Side-chain swaps in a nanobody against a Streptomyces carrier domain-containing protein

The target was a carrier domain-containing protein from Streptomyces, possibly a single domain of it: MNEQESVAREMTAIWCEVLDLGADEMDPDESLFEVGGTSLQAVKLMTRIQEAFGVELELTVVFAEGSVARLTELVEADLLAELDALEPAEVERLLREEAQNG

The starting nanobody, numbered sequentially along its chain, was: QVQLQESGGGLVAAGGSLRLSCAASGNTYRIAGTGWYRQAPGKERELVASILFDGETSYADSVKGRFTISRDNAKNTVYLAMASLKPEDTAVYYCAALNLLRGRRGGLTPTFVFYWGQGTQVTVSS

Structure prediction before any mutation:
Amino acid sequence: MNEQESVAREMTAIWCEVLDLGADEMDPDESLFEVGGTSLQAVKLMTRIQEAFGVELELTVVFAEGSVARLTELVEADLLAELDALEPAEVERLLREEAQNG
Amino acid sequence: QVQLQESGGGLVAAGGSLRLSCAASGNTYRIAGTGWYRQAPGKERELVASILFDGETSYADSVKGRFTISRDNAKNTVYLAMASLKPEDTAVYYCAALNLLRGRRGGLTPTFVFYWGQGTQVTVSS
């Protein structure tokens, strides 16, 4: 099912591009290791994920555990953790202060 | 990196309602918060409502109970539902997103950038 989850959609595109697959040739639960992927492809996935989401994943995690579904979970968790480390009061202060900048 | 497009403004009679939309595109994954701002002629720009990454909302005293900010993550869109509109609500309404460029990883202080929409006019006739 093609839901409106933007991380999963972009991850699917990255995966299929790096592995040279059509969307119908991809199982979101199969890892790079399980599909016979290479360490070069793992590095390419790491690079594309960093470019798209600003998330750094370890090579061993990408190769051994990295399926589309798993990589999506890891990226979402990392993005959430970075945002959750923010103080909501500080974010609100910045929004309020910006009103005076123009 | 992030583009914002406001819509939903227009002319409305006092007591009426409008819903503004702020559609975000680009790298929207790191938005820490989104604010609706307004500026009437001859007045300072003010923050009207905000919604944060954790869903927390806040409102200016002048609009509490009349305006509601909300977010549809599937559409990357933040809304401002405006009810019981008054002539003093007449302004150009802008949305802005506070985007996290660098988090606390490695002990660094977070850094941010704002992205702004172009604005949408709301005119409330008496």

All structures and binding effects described here were computed, and none should be taken as an experimental result.

1. The first variant combined L to Q at position 52, F to H at 53 and L to E at 98, and the predicted result was much weaker binding. In the parent sequence, CDR2 residues L52 and F53 lay against target P88, V91, L83 and L86, while L98 in CDR3 met target L94. All three hydrophobic side chains became polar, but the variant could not be placed reliably, leaving the cause unresolved.

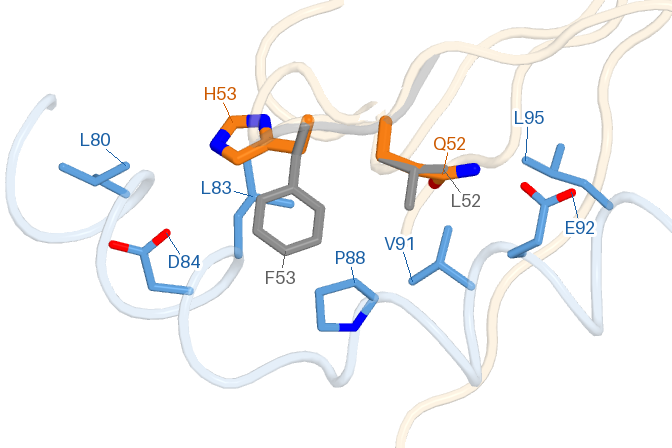
L to Q at 52 and F to H at 53 are overlaid on the parent pose near target L83, P88 and V91, with old side chains gray, new ones orange and target residues blue. These views use one predicted model apiece and draw its polar contacts as dashes; the discussion ignores those that don't recur across predictions.

2. Given R to K at position 105, F to E at 112 and F to Y at 114, the binder was expected to bind worse. Its CDR3 lost the salt bridge from position 105 to target D78, and both position 112 and P110 lost touch with target L86. Binder Y114 gained a hydrogen bond to the backbone of target L94 but left L95. New hydrogen bonds apparently did not repay the lost salt bridge and hydrophobic cover.

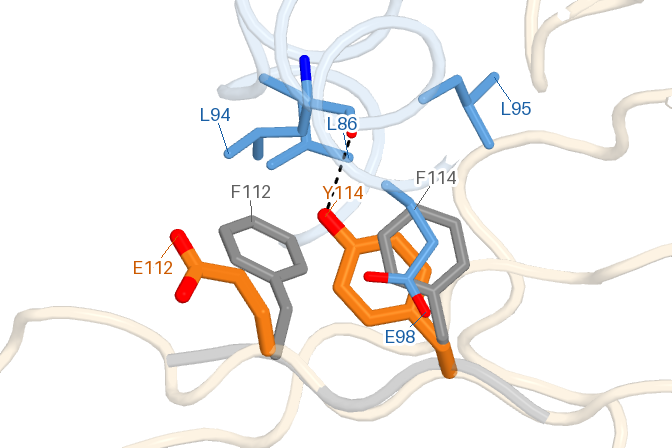
F to E at 112 and F to Y at 114 appear beside target L86, L94, L95 and E98.

3. Introducing Y to R at position 29, G to R at 35 and F to Y at 53 sharply lowered predicted binding. In CDR1, Y29 had rested against target V7, F53 and L79 while hydrogen-bonding to E10, and G35 had only grazed target L95. Arginine could have lacked the fit of the ring at 29 or been too bulky at 35, but no dependable pose emerged to show either.

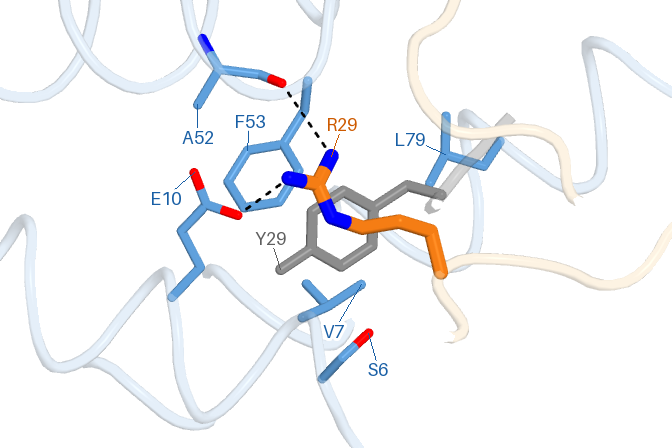
Y to R at 29 is shown with target V7, E10, F53 and L79.

4. The variant with N to L at position 27, Y to H at 29 and G to M at 35 looked like a large step backward in the model. Binder N27 had merely brushed target A52. Again the pose was uncertain, and again the variant had both given up Y29 and enlarged G35, so either change might have been responsible.

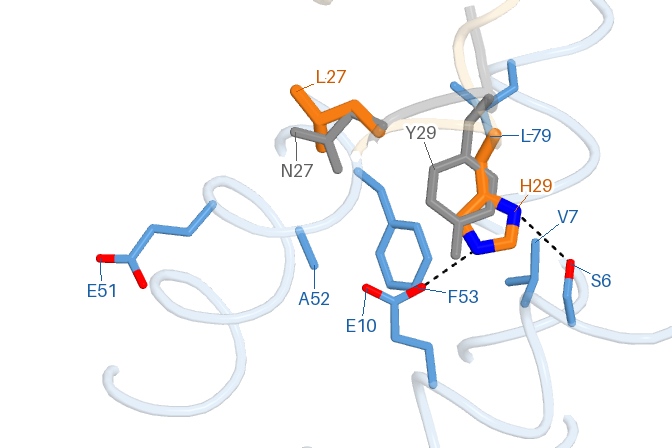
N to L at 27 and Y to H at 29 are shown near target E10, A52 and F53.

5. With G to A at position 33, L to F at 52 and F to H at 53, the nanobody became a tighter binder in the prediction. Its H53 kept contact with target L83, exchanged L86 for D84, and hydrogen-bonded to both D84 and the L83 backbone, which phenylalanine could not do. Binder F52 still met target P88 and V91, and A33 only skimmed V91 and L95. The new hydrogen bonds plausibly helped, although no swap was tested alone. This variant became the parent sequence.

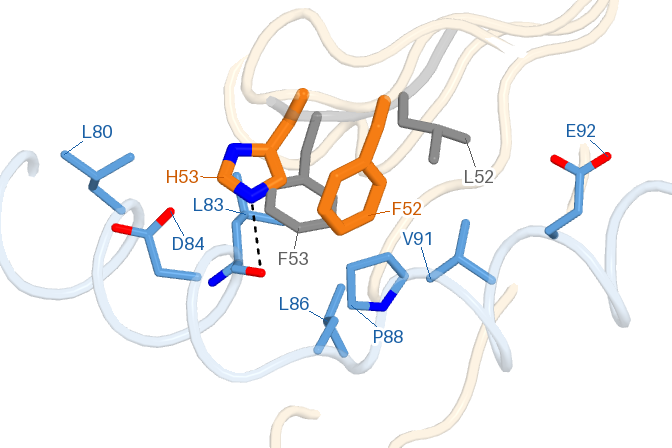
L to F at 52 and F to H at 53 appear with target L83, D84, P88 and V91.

6. A variant carrying T to I at position 28, F to Q at 52 and R to T at 105 was expected to bind about as well as the parent sequence. Binder Q52 kept the contacts with target P88 and V91 and added a hydrogen bond to the P88 backbone. Binder T105 gave up a salt bridge, which in this parent ran to target E56, and I28 made no lasting contact. Gains and losses may have cancelled, and the parent was retained.

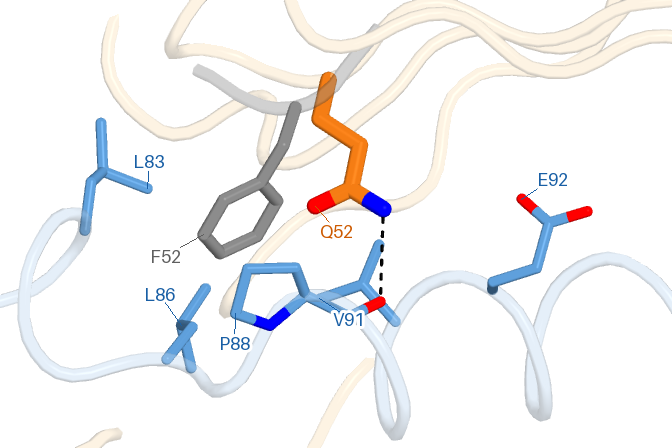
F to Q at 52 is shown beside target P88 and V91.

7. For F to L at position 52, E to K at 56 and G to R at 107, the prediction was essentially unchanged binding. Binder L52 covered the same target residues as phenylalanine, and R107 found no steady partner. Binder K56 formed a salt bridge with target E92, but the hydrogen bond from binder S50 to that glutamate disappeared, perhaps making this an even trade. The swaps were not kept.

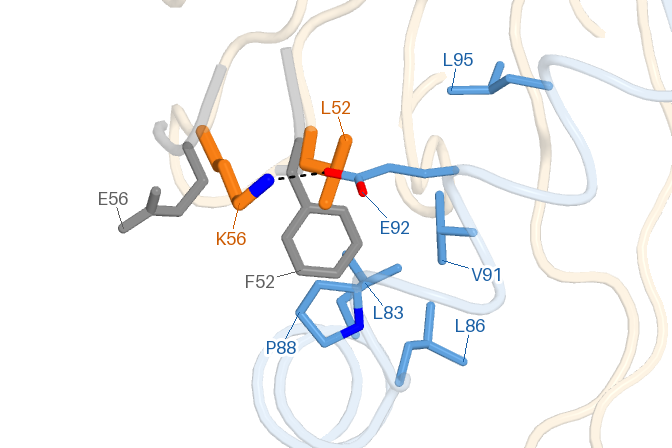
F to L at 52 and E to K at 56 appear with target P88, V91 and E92.

8. Given T to I at position 28, L to E at 98 and R to T at 105, the binder was predicted to bind better. Its residue 98 moved from target L94 to V91 and L95, presumably using the methylene groups of glutamate. Binder R30 gained a hydrogen bond to the backbone of target G54, and binder L100 reached target L86. The swaps at 28 and 105 had also appeared in the neutral variant 6, which pointed tentatively to E98, though the contacts did not explain why an acid suited this hydrophobic spot. All three swaps entered the parent sequence.

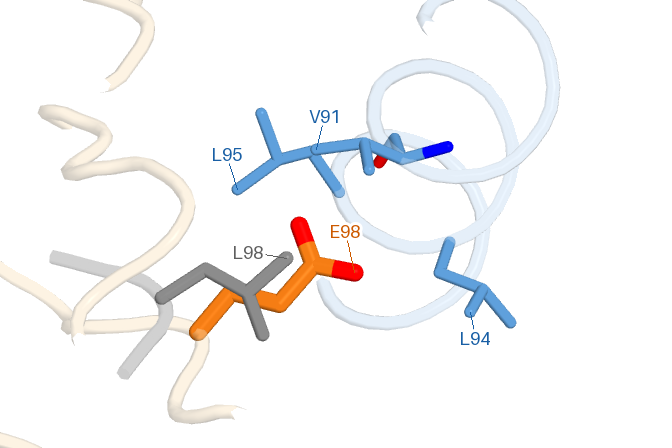
L to E at 98 is shown against target V91, L94 and L95.

9. Introducing H to R at position 53, E to V at 98 and R to Y at 102 greatly reduced computed binding. Binder R53 formed a salt bridge with target D84 but lost the hydrogen bond to the L83 backbone. The shorter V98 scarcely reached target V91 and L95, and Y102 moved from target G54 to A52 and F53. Binder R30 and S50 also lost their links to target E82 and E92, so one new charge pair came with several losses.

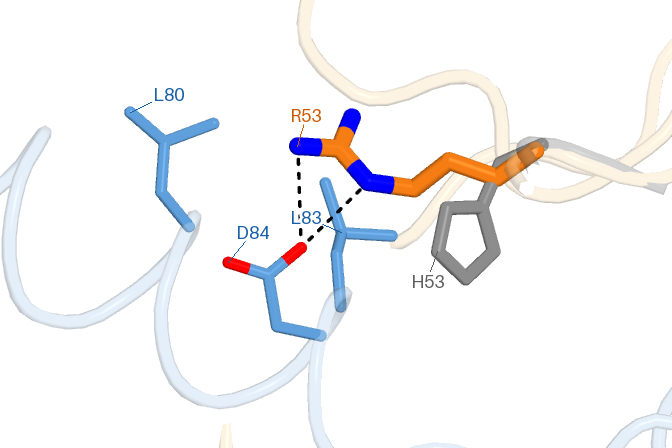
H to R at 53 appears near target L83 and D84, with the old binder overlaid on the new pose.

10. The variant with Y to N at position 29, F to D at 52 and E to F at 98 looked far poorer in the model. The pose shifted, and binder N29 held only a hydrogen bond to target S6, abandoning V7, E10, F53 and L79. Binder D52 lost target P88 and V91, although F98 touched V91 and L94. The short polar side chains were probably unable to cover these hydrophobic patches.

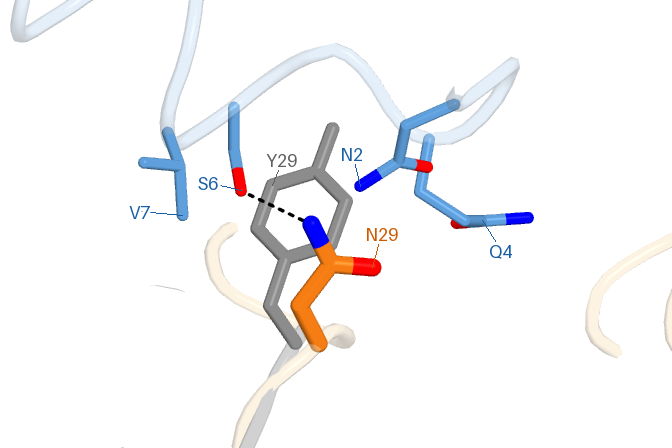
Y to N at 29 appears near target S6 and V7, with the old binder overlaid on the new pose.

11. Once F to Q at position 52, L to P at 108 and T to S at 111 were introduced, the nanobody was modelled as a tighter binder. Its Q52 again hydrogen-bonded to the backbone of target P88 while staying against P88 and V91. Neither CDR3 swap made steady contact, though either might have influenced the shape of the loop. The glutamine offered the only visible gain, but it was not tested alone. This variant became the parent sequence.

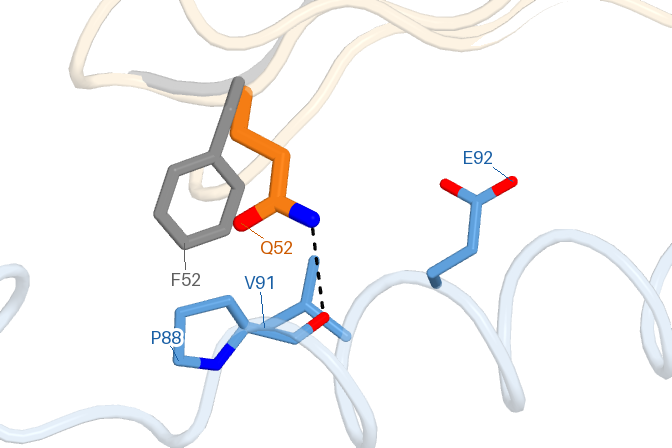
F to Q at 52 is shown with target P88, V91 and E92.

12. A variant with R to N at position 30, H to F at 53 and R to G at 102 was expected to bind far less avidly than the parent sequence. Binder R30 had paired with target E82 and hydrogen-bonded to the backbone of F53 and G54. Binder R102 had also bonded to target G54, and H53 to target D84. No trustworthy pose remained, possibly because so many polar anchors were removed together.

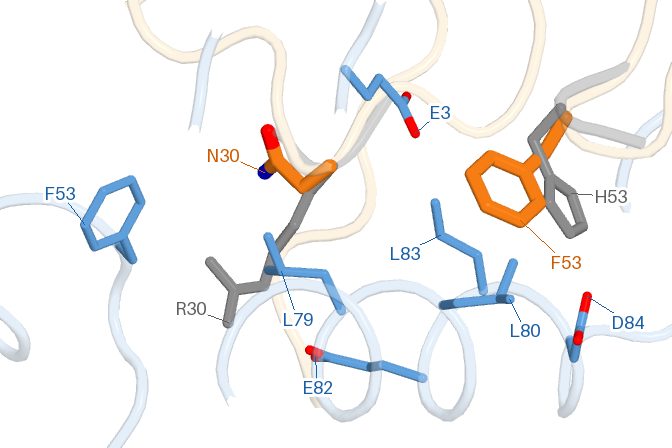
R to N at 30 and H to F at 53 are overlaid on the parent pose near target E82, L83 and D84.

13. For S to R at position 50, F to Y at 112 and F to R at 114, the prediction was a severe drop in binding. Binder S50 had hydrogen-bonded to target E92, and the two phenylalanines had covered target L86, L94, L95 and E98. The variant could not be placed with confidence. Crowding at 50 and added polarity over the leucines were both plausible causes.

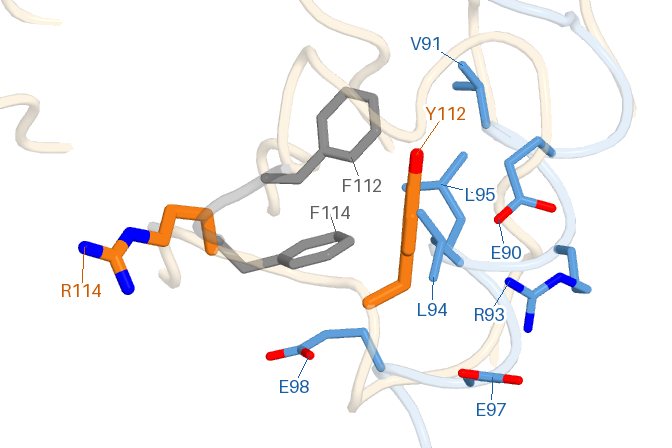
F to Y at 112 and F to R at 114 are overlaid on the parent pose near target L94, L95 and E98.

14. Given I to W at position 31, A to F at 33 and R to N at 102, the binder was expected to bind much worse. Its I31 had lightly touched target L83, A33 had sat against target L95, and R102 had reached the target backbone at G54. Two large rings may not have fitted in CDR1, but without a reliable pose this remained conjecture.

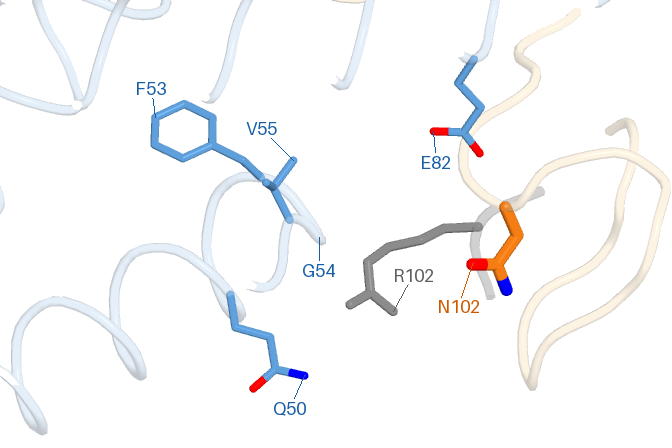
R to N at 102 is overlaid on the parent pose near target F53, G54 and V55.

15. Introducing R to N at position 30, Q to L at 52 and E to L at 98 lowered predicted binding steeply. Binder N30, short and uncharged, lost the salt bridge and both backbone hydrogen bonds, and only grazed target L79 and L83. Binder L52 could not hydrogen-bond to target P88, and L98 retreated from target V91 and L95 to L94.

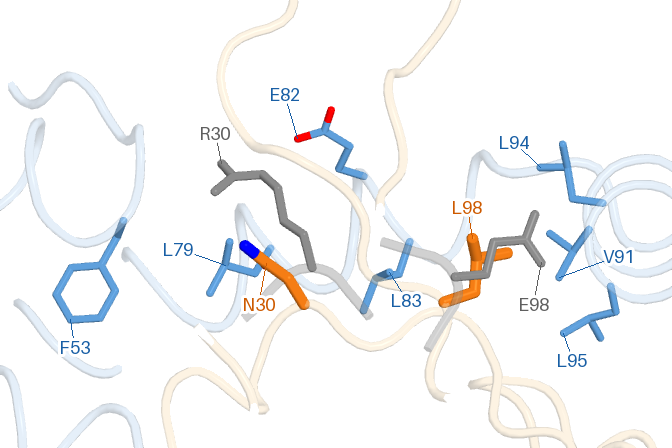
R to N at 30 and E to L at 98 appear with target L79, E82, V91 and L94.

16. The variant with Q to L at position 52, E to L at 98 and R to G at 102 looked like a step backward in the model. The binder lost its hydrogen bonds to the target backbone at P88 and G54, and its L98 again met only target L94. The decline was smaller than in variant 15, which shared both leucines, suggesting that R30 mattered more than R102.

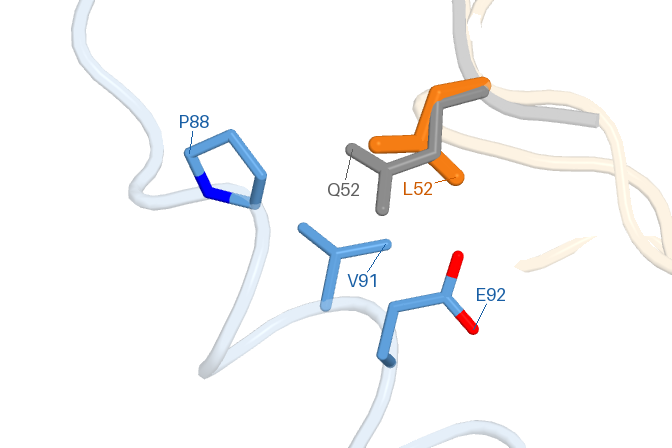
Q to L at 52 is shown beside target P88, V91 and E92.

17. With R to N at position 30, H to L at 53 and F to I at 114, the nanobody became a far weaker binder in the prediction. These swaps removed the groups that had bonded to target E82 and D84, along with the ring lying on target L94 and L95. No convincing pose was found. Every variant carrying N30 had fared very poorly, though always alongside other swaps.

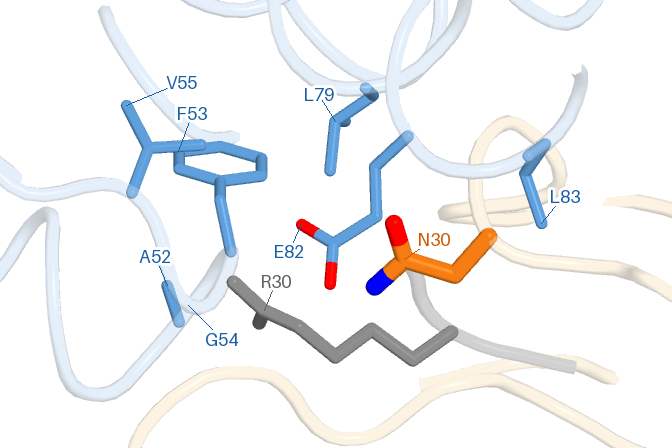
R to N at 30 is shown near target F53, G54, L79 and E82.

18. A variant with Q to L at position 52, E to L at 98 and V to T at 113 was expected to bind less avidly than the parent sequence. Binder residue 113 had no steady contact before or after. Binder L52 lacked the hydrogen bond to target P88, and L98 touched target V91 and L94 instead of V91 and L95. Together with variant 16, this suggested that the parent's Q52 and E98 were preferable as a pair to two leucines.

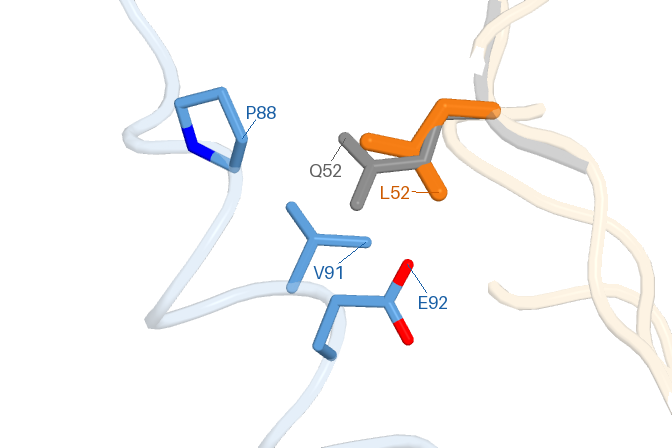
Q to L at 52 appears with target P88 and V91.

The best design overall was variant 11, which had a confidently modelled interface and was predicted to bind far better than the starting nanobody: QVQLQESGGGLVAAGGSLRLSCAASGNIYRIAATGWYRQAPGKERELVASIQHDGETSYADSVKGRFTISRDNAKNTVYLAMASLKPEDTAVYYCAAENLLRGRTGGPTPSFVFYWGQGTQVTVSS

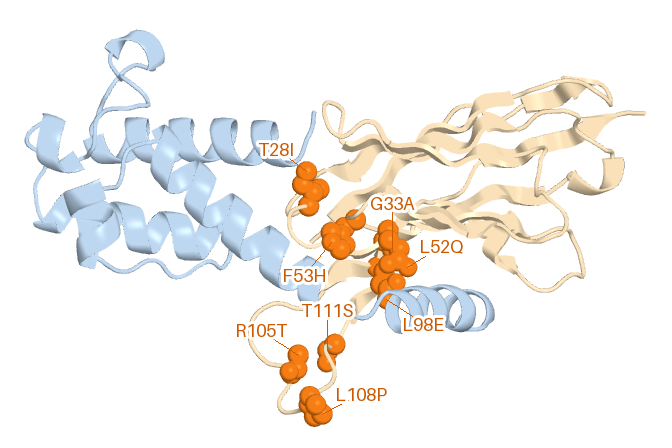
The whole final complex shows the target in pale blue, the binder in pale orange and the side chains that differ from the start as orange spheres.

This design carried I28, A33, Q52, H53, E98, T105, P108 and S111. Three of these, Q52, H53 and E98, had together fared very poorly in variant 1, so their predicted value evidently depended on the rest of the sequence.

Overall, the predictions favored hydrophobic cover of the target's L79 to L95 stretch, edged with hydrogen bonds. Binder L100, P110, F112 and F114 supplied much of that cover, with framework Y37 and L47 against target L95, and framework R45 and W116 bonding to target E98. In CDR1, the favored residues were tyrosine at 29, spanning target V7, E10, F53 and L79, and arginine at 30, reaching target E82 and the nearby backbone. In CDR2, they were a small hydrogen-bonding residue at 50 for target E92, glutamine at 52 for P88 and histidine at 53 for D84. In CDR3, glutamate was favored at 98, with arginine at 102 apparently less critical. The predictions weighed against replacing Y29 or R30, putting bulky residues at 33, 35 or 50, shortening residue 52 to aspartate, and placing charges at 112 or 114, though each of these lessons came from swaps made in combination.